User: A glutamate on a helix of ribonuclease VapC, from the Terrabacteria group, faces the CDR2 loop of my nanobody. How do the two proteins meet?

Target: MIVDASALVCIIKGEPERAAILEVLLSAERADTGAPTLVETRLALRSLGLLGQASLNRLLDALQIGVVPFGAEHAERADEAHQLYGRGSGHPAGLNYGDCMAYAVASVEGRRLLFKGNDFIHIDIESAL

Starting nanobody: EVQLVESGGGLVQPGGSLTLSCAASGFTFSDNIMAWYRQAPGKKRELVAAIASGGSARYMDSVKGRFTISRDNAKNSVYLQMNSLRAEDTAVYYCARDISLFLFEFSWGQGTLVTVSS

The predicted pose of the binder on its target:
Amino acid sequence: MIVDASALVCIIKGEPERAAILEVLLSAERADTGAPTLVETRLALRSLGLLGQASLNRLLDALQIGVVPFGAEHAERADEAHQLYGRGSGHPAGLNYGDCMAYAVASVEGRRLLFKGNDFIHIDIESAL
Amino acid sequence: EVQLVESGGGLVQPGGSLTLSCAASGFTFSDNIMAWYRQAPGKKRELVAAIASGGSARYMDSVKGRFTISRDNAKNSVYLQMNSLRAEDTAVYYCARDISLFLFEFSWGQGTLVTVSS
Repeated sequence: MIVDASALVCIIKGEPERAAILEVLLSAERADTGAPTLVETRLALRSLGLLGQASLNRLLDALQIGVVPFGAEHAERADEAHQLYGRGSGHPAGLNYGDCMAYAVASVEGRRLLFKGNDFIHIDIESAL
Repeated sequence: EVQLVESGGGLVQPGGSLTLSCAASGFTFSDNIMAWYRQAPGKKRELVAAIASGGSARYMDSVKGRFTISRDNAKNSVYLQMNSLRAEDTAVYYCARDISLFLFEFSWGQGTLVTVSS
């Protein structure tokens, strides 16, 4: 599965969905995150200082969550995703920049996406939840 | 307040088996992810296996198919069944509450030593 920033942040910050997301993440044969998603997650955890960054690094290491390189095919798919589902497209999903990156990685790699919230529930990506 | 007491370690020959146990107290056990970590001499402490409150489990690649983590929420206990032991499995094994993601002061237990040697 591909793990979105929303799921990683949920785990680190201890949000209410943490337990459900960890059940799915622990059941997976393999979990990875896209390189842009890693950046997005680090930025979202910046307010927690060194503890947030250390917690993320420990989570990735402990569960052997790898990083998928983001290439030209991913970039093309992300642009298409923004046109179809992005903010200003008229689509109820309203994907932001980071959502389009996570979608692109999951779509190109043919893998399910693990996320929190409603951003991806109305689009053509298979949820890992 | 939080206490984690590991037991079941010992000396075993390559190919042998051991079952580790951890008794937990001082927190709501059923709400927590439980894990086994190990630390070999001169190496970092590393995750071996984790088990969610619902029973989903994850293993490091080198122990998949050989080790099984389990829990008994009624007894506040977590277990590690270790089969087909190898010399590289020699380490002190620690039970942990959560994956230790938040750098809290919650201490590790004393651990239980597993030695795999002829």

Reply: All structures and binding effects here are computed, not measured. Numbering runs sequentially along each chain, without an antibody scheme.

That glutamate, target E23, hydrogen-bonds to binder S56 and the backbone of S53 and G54. Nearby, binder I33, L47, R58 and I99 cover a hydrophobic patch formed by target L22, L26, A62 and L63. In CDR3, D98 forms a salt bridge with target R18. This design is our first reference, the running best against which each round is judged.

User: Does G54E/R58Y reduce affinity for the target?

Reply: Yes, predicted affinity falls sharply. In the reference, binder G54 bonds to target E23, while binder R58 lies against target L26 and L63 and bonds to the backbone of A28 and L63. The variant has no reliable pose, so neither mutation can be singled out.

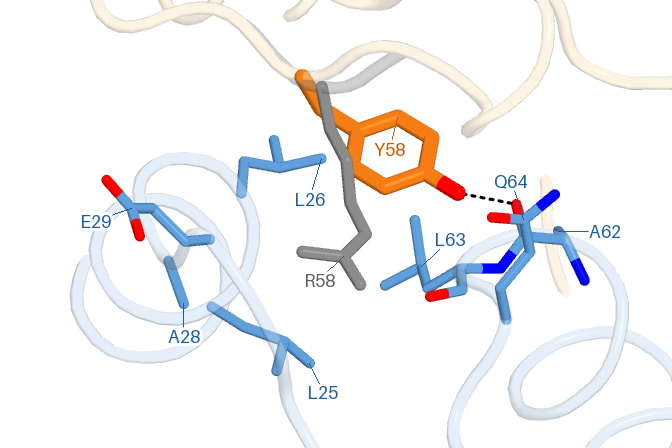
Binder R58Y, old side chain gray and new orange, with target residues including L26, A28 and L63 in blue. These views use one predicted model apiece and draw its polar contacts as dashes; the text counts only contacts that most of the models share.

User: Is A52G expected to keep, gain or lose binding?

Reply: It is likely to gain binding. Binder A52 rests against target E23, whereas glycine only grazes E23 and L26. Binder S53 gains a hydrogen bond to E23 as G54 and S56 each lose one. Binder D61 also bonds to target Q64, and binder F102 meets target R58. Removing the methyl may let CDR2 settle differently against the helix. A52G joins the reference.

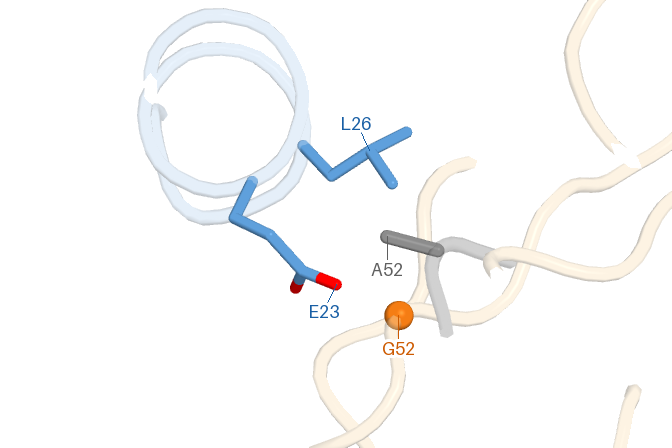
Binder A52G beside target E23 and L26.

User: Before I order G52L/F102N, does it hurt binding?

Reply: Yes, predicted binding suffers badly, and no dependable pose emerges. Leucine may crowd target E23 and L26, while asparagine removes the ring that lies against target R58. Either could be responsible.

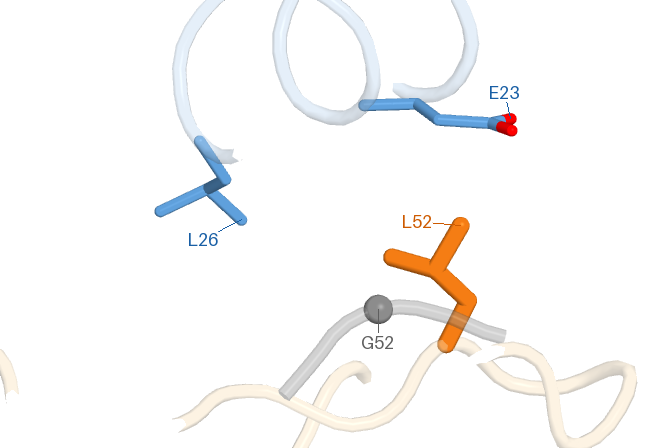
Binder G52L beside target E23 and L26.

User: Does R58Y alone reduce affinity?

Reply: No, modelled affinity increases. The CDR2 tyrosine still covers target L26 and L63, and trades arginine's hydrogen bonds for ones to target Q64 and the A62 backbone. Binder L101 also gains contact with target R58, and the F102 backbone bonds to target S55. An aromatic ring plausibly suits the leucine patch better than a charged chain. R58Y is kept, which casts suspicion on G54E in the first round, although that variant also had A52.

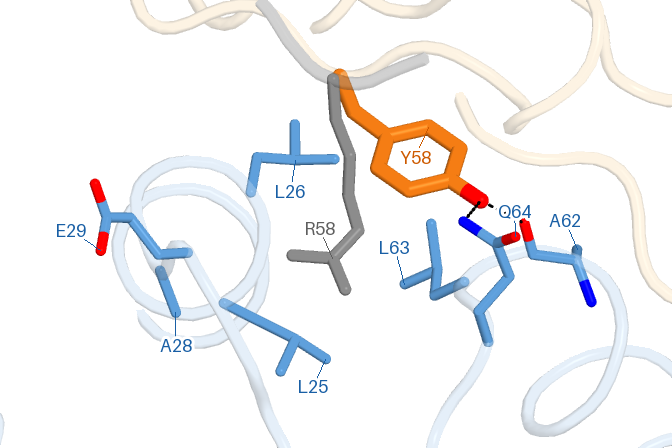
Binder R58Y among target L26, A62, L63 and Q64.

User: Should F102G keep, gain or lose binding?

Reply: It is predicted to lose binding. The backbone hydrogen bond to target S55 survives, but glycine cannot replace the ring's packing against target A54 and R58, which probably explains the loss. F102 stays.

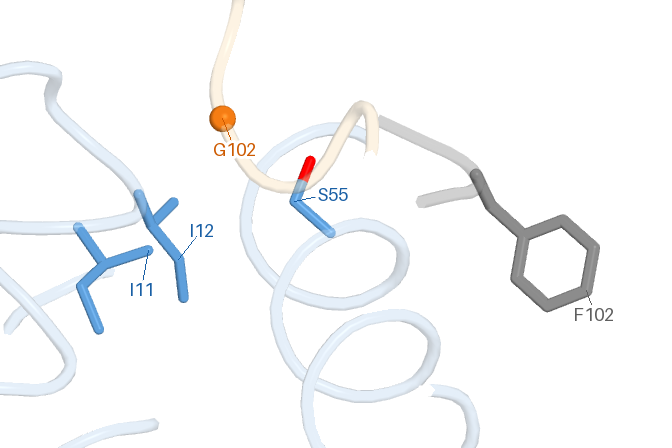
Binder F102G near target I11, I12 and S55, with the old binder laid onto the new pose.

User: Would ordering I33V/I99L cost me binding?

Reply: No, the pair is predicted to help. In CDR1, the smaller valine still reaches target L22 and L26. In CDR3, position 99 exchanges a backbone hydrogen bond to target R18 for hydrophobic contact with L63. The backbone bond to target S55 passes from binder F102 to L101, and binder Y58 loses its bond to target A62. The fit to the patch may be better, but neither mutation earns separate credit. Both carry forward.

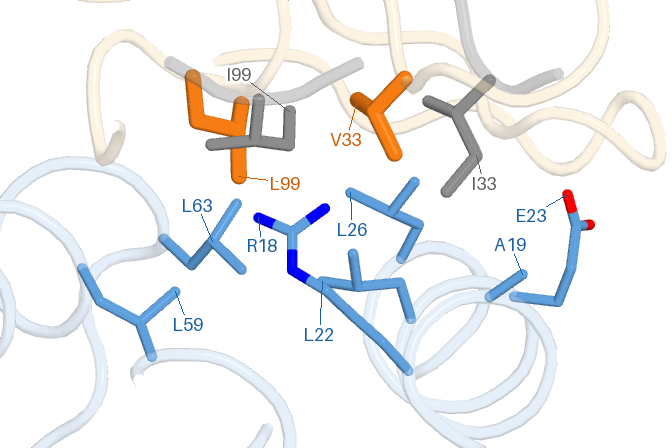
Binder I33V/I99L with target R18, L22, L26 and L63.

User: Does S53T/F102G lower affinity?

Reply: Yes, computed affinity drops steeply. Threonine keeps serine's backbone bond to target E23. Binder F102 only brushes target R58 in this reference, and glycine makes only glancing contacts too. Elsewhere, binder S56, S100 and L101 lose hydrogen bonds. F102G is the likelier culprit given its earlier result, perhaps because it loosens CDR3.

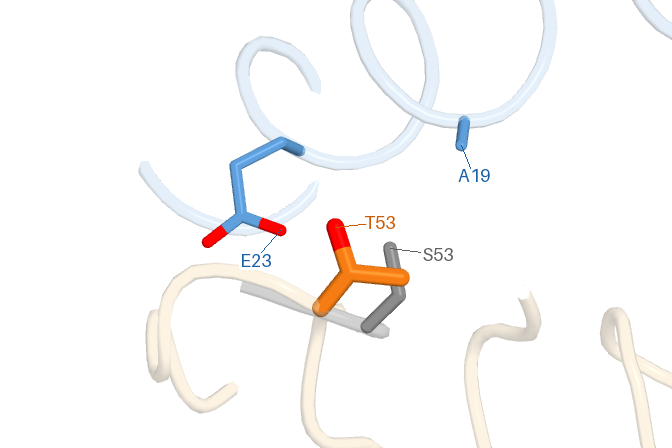
Binder S53T beside target A19 and E23.

User: What is expected of S53D/Y58Q: binding kept, gained or lost?

Reply: A large loss is expected, with no trustworthy pose to inspect. Aspartate could repel target E23, which the S53 backbone binds, and glutamine removes the ring covering target L26 and L63. Both explanations are inferences.

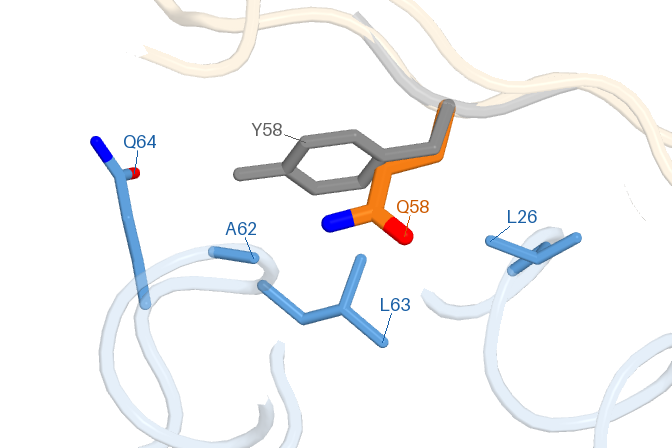
Binder Y58Q near target L26, A62, L63 and Q64, with the variant laid onto the earlier pose.

User: Before S53T/S100E goes on the order sheet, does it hurt binding?

Reply: No, it improves predicted binding. Binder T53 retains the backbone bond to target E23. Where binder S100 offers target R58 a backbone hydrogen bond, glutamate lies along that arginine and forms a salt bridge. Binder Y58 regains its bond to target A62, and F102 its contacts with target A54 and S55, though V33 leaves target L26. Charge pairing is an appealing explanation, but threonine may contribute. Both enter the reference.

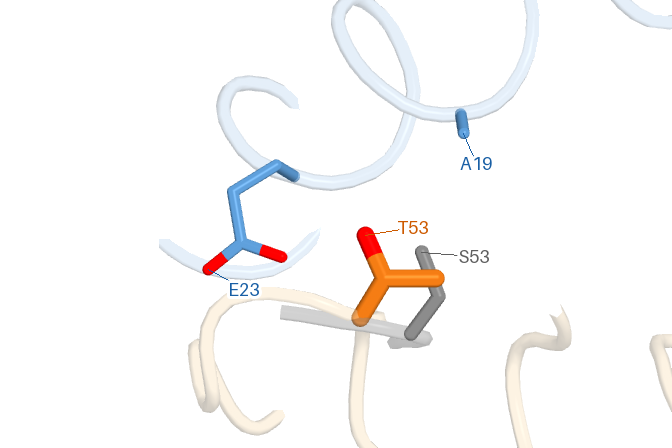
Binder S53T with target A19 and E23.

User: Does S56K reduce affinity?

Reply: Yes, predicted affinity decreases. Binder S56 nestles against target E23 and S27, bonding to E23 through both backbone and hydroxyl. Lysine hardly reaches E23, the pose shifts, and binder G54 and G55 lose the backbone bonds they make to it in the reference. An opposite charge apparently cannot replace a snug hydrogen-bond network.

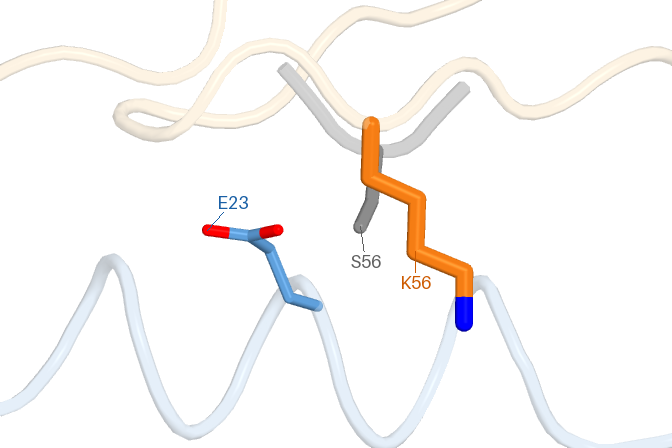
Binder S56K beside target E23, with the old binder laid onto the new pose.

User: Is L103I likely to keep, gain or lose binding?

Reply: It is predicted to lose a great deal. Binder L103 contacts target I12, L51 and S55, but isoleucine keeps only I12, and neighbouring F104 leaves target G14. Branching closer to the backbone may fit this surface poorly. Added packing by binder V33 and L99 does not compensate.

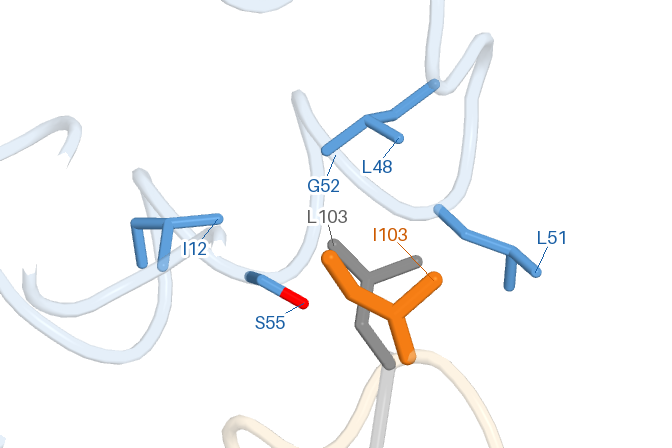
Binder L103I among target I12, L48, L51 and S55.

User: If I order G52L alone, does binding suffer?

Reply: Yes, modelled binding suffers severely, and there is no convincing pose. Glycine sits close to target E23 and L26, apparently leaving no room for leucine. This mutation alone could account for the earlier G52L/F102N result.

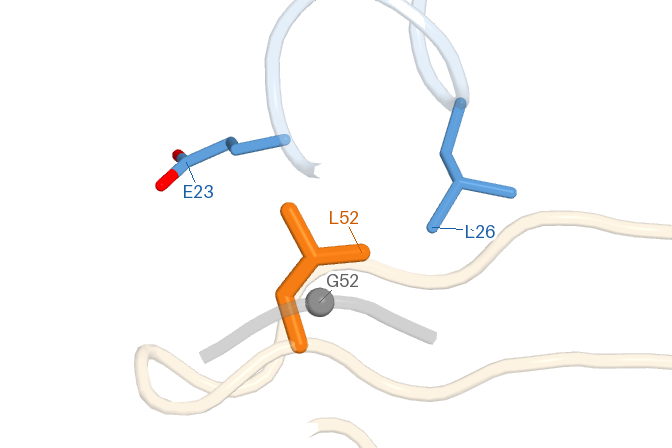
Binder G52L facing target E23 and L26.

User: Does G52E weaken affinity?

Reply: Yes, predicted affinity falls greatly, again without a reliable pose. Repulsion from target E23 may contribute, but alanine and leucine also trail glycine, so size is the simplest shared explanation.

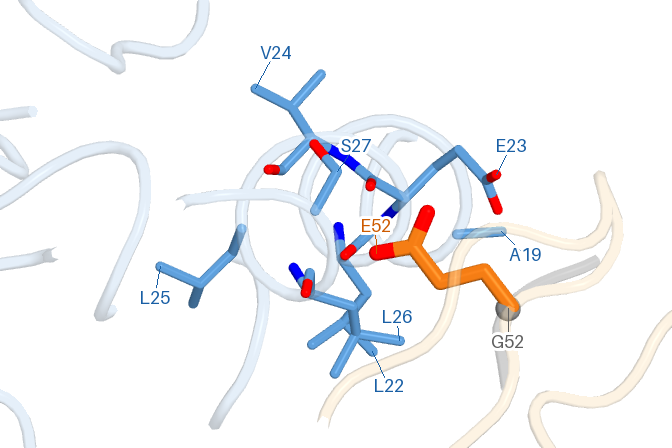
Binder G52E near target L22, E23 and L26, with the variant laid onto the earlier pose.

User: Would E100W/F104T keep, gain or lose binding?

Reply: It is expected to lose binding. Tryptophan gives up the salt bridge and only skims target R58. Threonine finds no lasting contact, whereas F104 rests on target G14 and R18. Binder L101 and L103 also lose some packing. Both mutations remove contacts, so the blame cannot be divided.

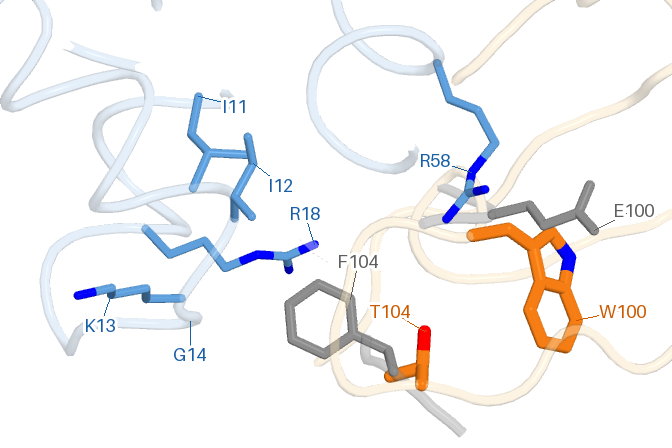
Binder E100W/F104T with target G14, R18 and R58.

User: Before I order L99W, does it harm binding?

Reply: Yes, computed binding is much weaker. Binder L99 only lightly touches target L22, L59 and L63 in this reference, while tryptophan grazes I11 and R18 in a shifted pose. Binder G55 and Y58 lose hydrogen bonds, and E100 loses its packing against target R58. The bulky ring probably displaces the binder, so light contact need not mean spare room.

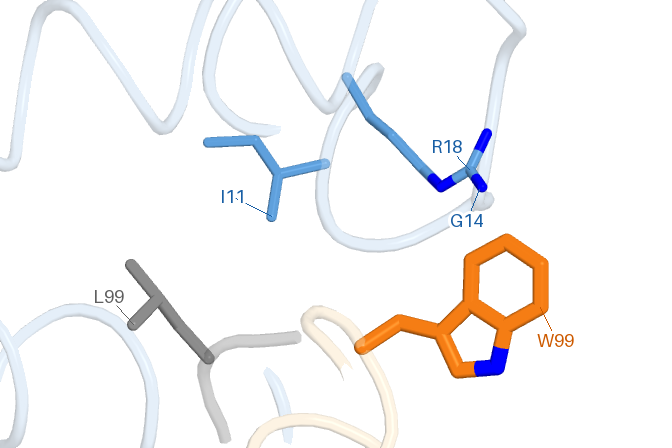
Binder L99W near target I11, G14 and R18, with the old binder laid onto the new pose.

User: Does F102Y reduce affinity?

Reply: Yes, modelled affinity decreases. Tyrosine bonds to the backbone of target I11 but abandons phenylalanine's contacts with A54, S55 and R58. Binder E100 loses its salt bridge, and L103 leaves target L51. Satisfying the new hydroxyl may pull CDR3 out of place.

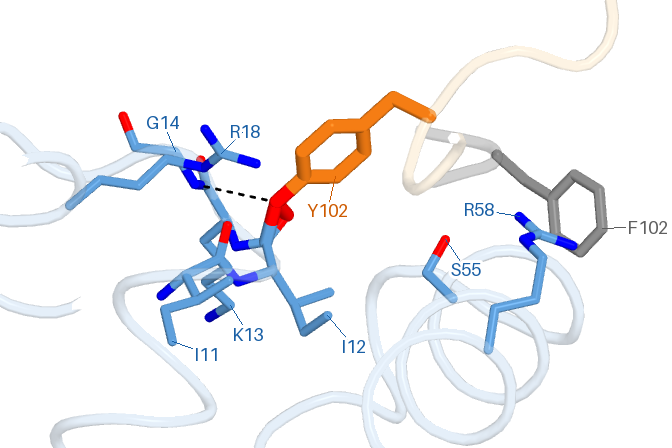
Binder F102Y with target I11, S55 and R58.

User: Is S56Y expected to keep, gain or lose binding?

Reply: A heavy loss is predicted, and no credible pose remains. Like lysine, tyrosine is probably too large for serine's place against target E23 and S27, and its hydroxyl lies too far out to make the same bonds.

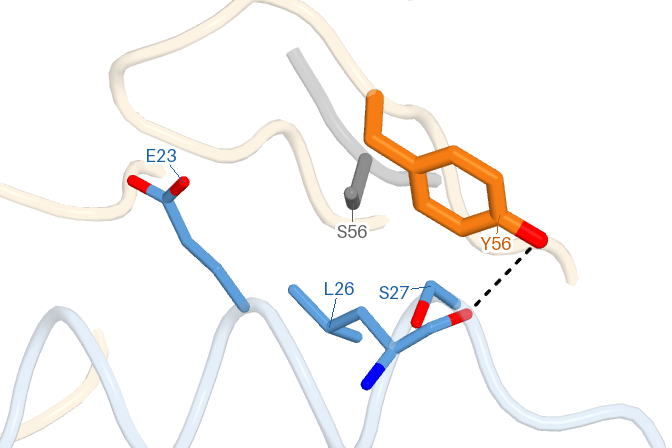
Binder S56Y beside target E23, L26 and S27.

User: And if I order G52L/Y58R, does that hurt binding?

Reply: Yes, predicted binding suffers greatly, with no dependable pose. Leucine again adds bulk beside target E23 and L26, while arginine replaces the ring covering target L26, A62 and L63. Each residue is already disfavored in a separate comparison, and the reference stands.

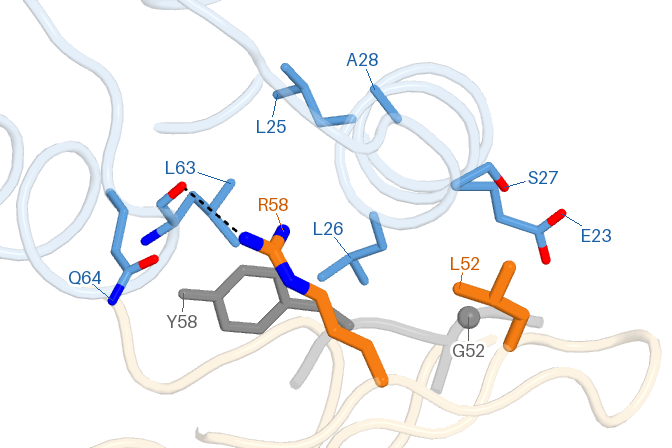
Binder G52L/Y58R with target E23, L26, L63 and Q64.

User: Which design is best overall?

Reply: The one carrying I33V/A52G/S53T/R58Y/I99L/S100E. Its predicted binding is far better than the starting design's, and its interface is modelled with confidence.

Final nanobody: EVQLVESGGGLVQPGGSLTLSCAASGFTFSDNVMAWYRQAPGKKRELVAAIGTGGSAYYMDSVKGRFTISRDNAKNSVYLQMNSLRAEDTAVYYCARDLELFLFEFSWGQGTLVTVSS

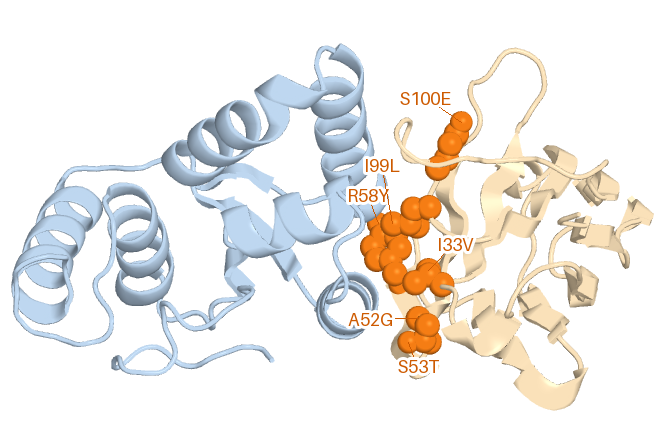
The whole final complex, with the target pale blue, the binder pale orange and side chains that differ from the start as orange spheres.

User: What does this target want from a binder?

Reply: The predictions favor a compact CDR2 around target E23, with glycine at binder position 52, backbone hydrogen bonds from 53 through 56, and serine's small hydroxyl side chain at 56. On the target's hydrophobic patch, they favor aromatic binder Y58, supported by the aliphatic V33, L47 and L99.

In CDR3, the favored design pairs acidic D98 and E100 with target R18 and R58, respectively. Hydrophobic side chains follow: binder L101 on target R58 and L59, F102 on target A54 and R58, L103 on target I12 and L51, and F104 on target G14 and R18. The roles of binder L47, D98 and L101 rest on modelled contacts alone.

The predictions argue against bulk at binder positions 52, 56 and 99, against removing or hydroxylating the F102 ring, and against isoleucine at 103. Acidic residues beside target E23 also look unfavorable, though at binder positions 53 and 54 that evidence comes only from paired mutations.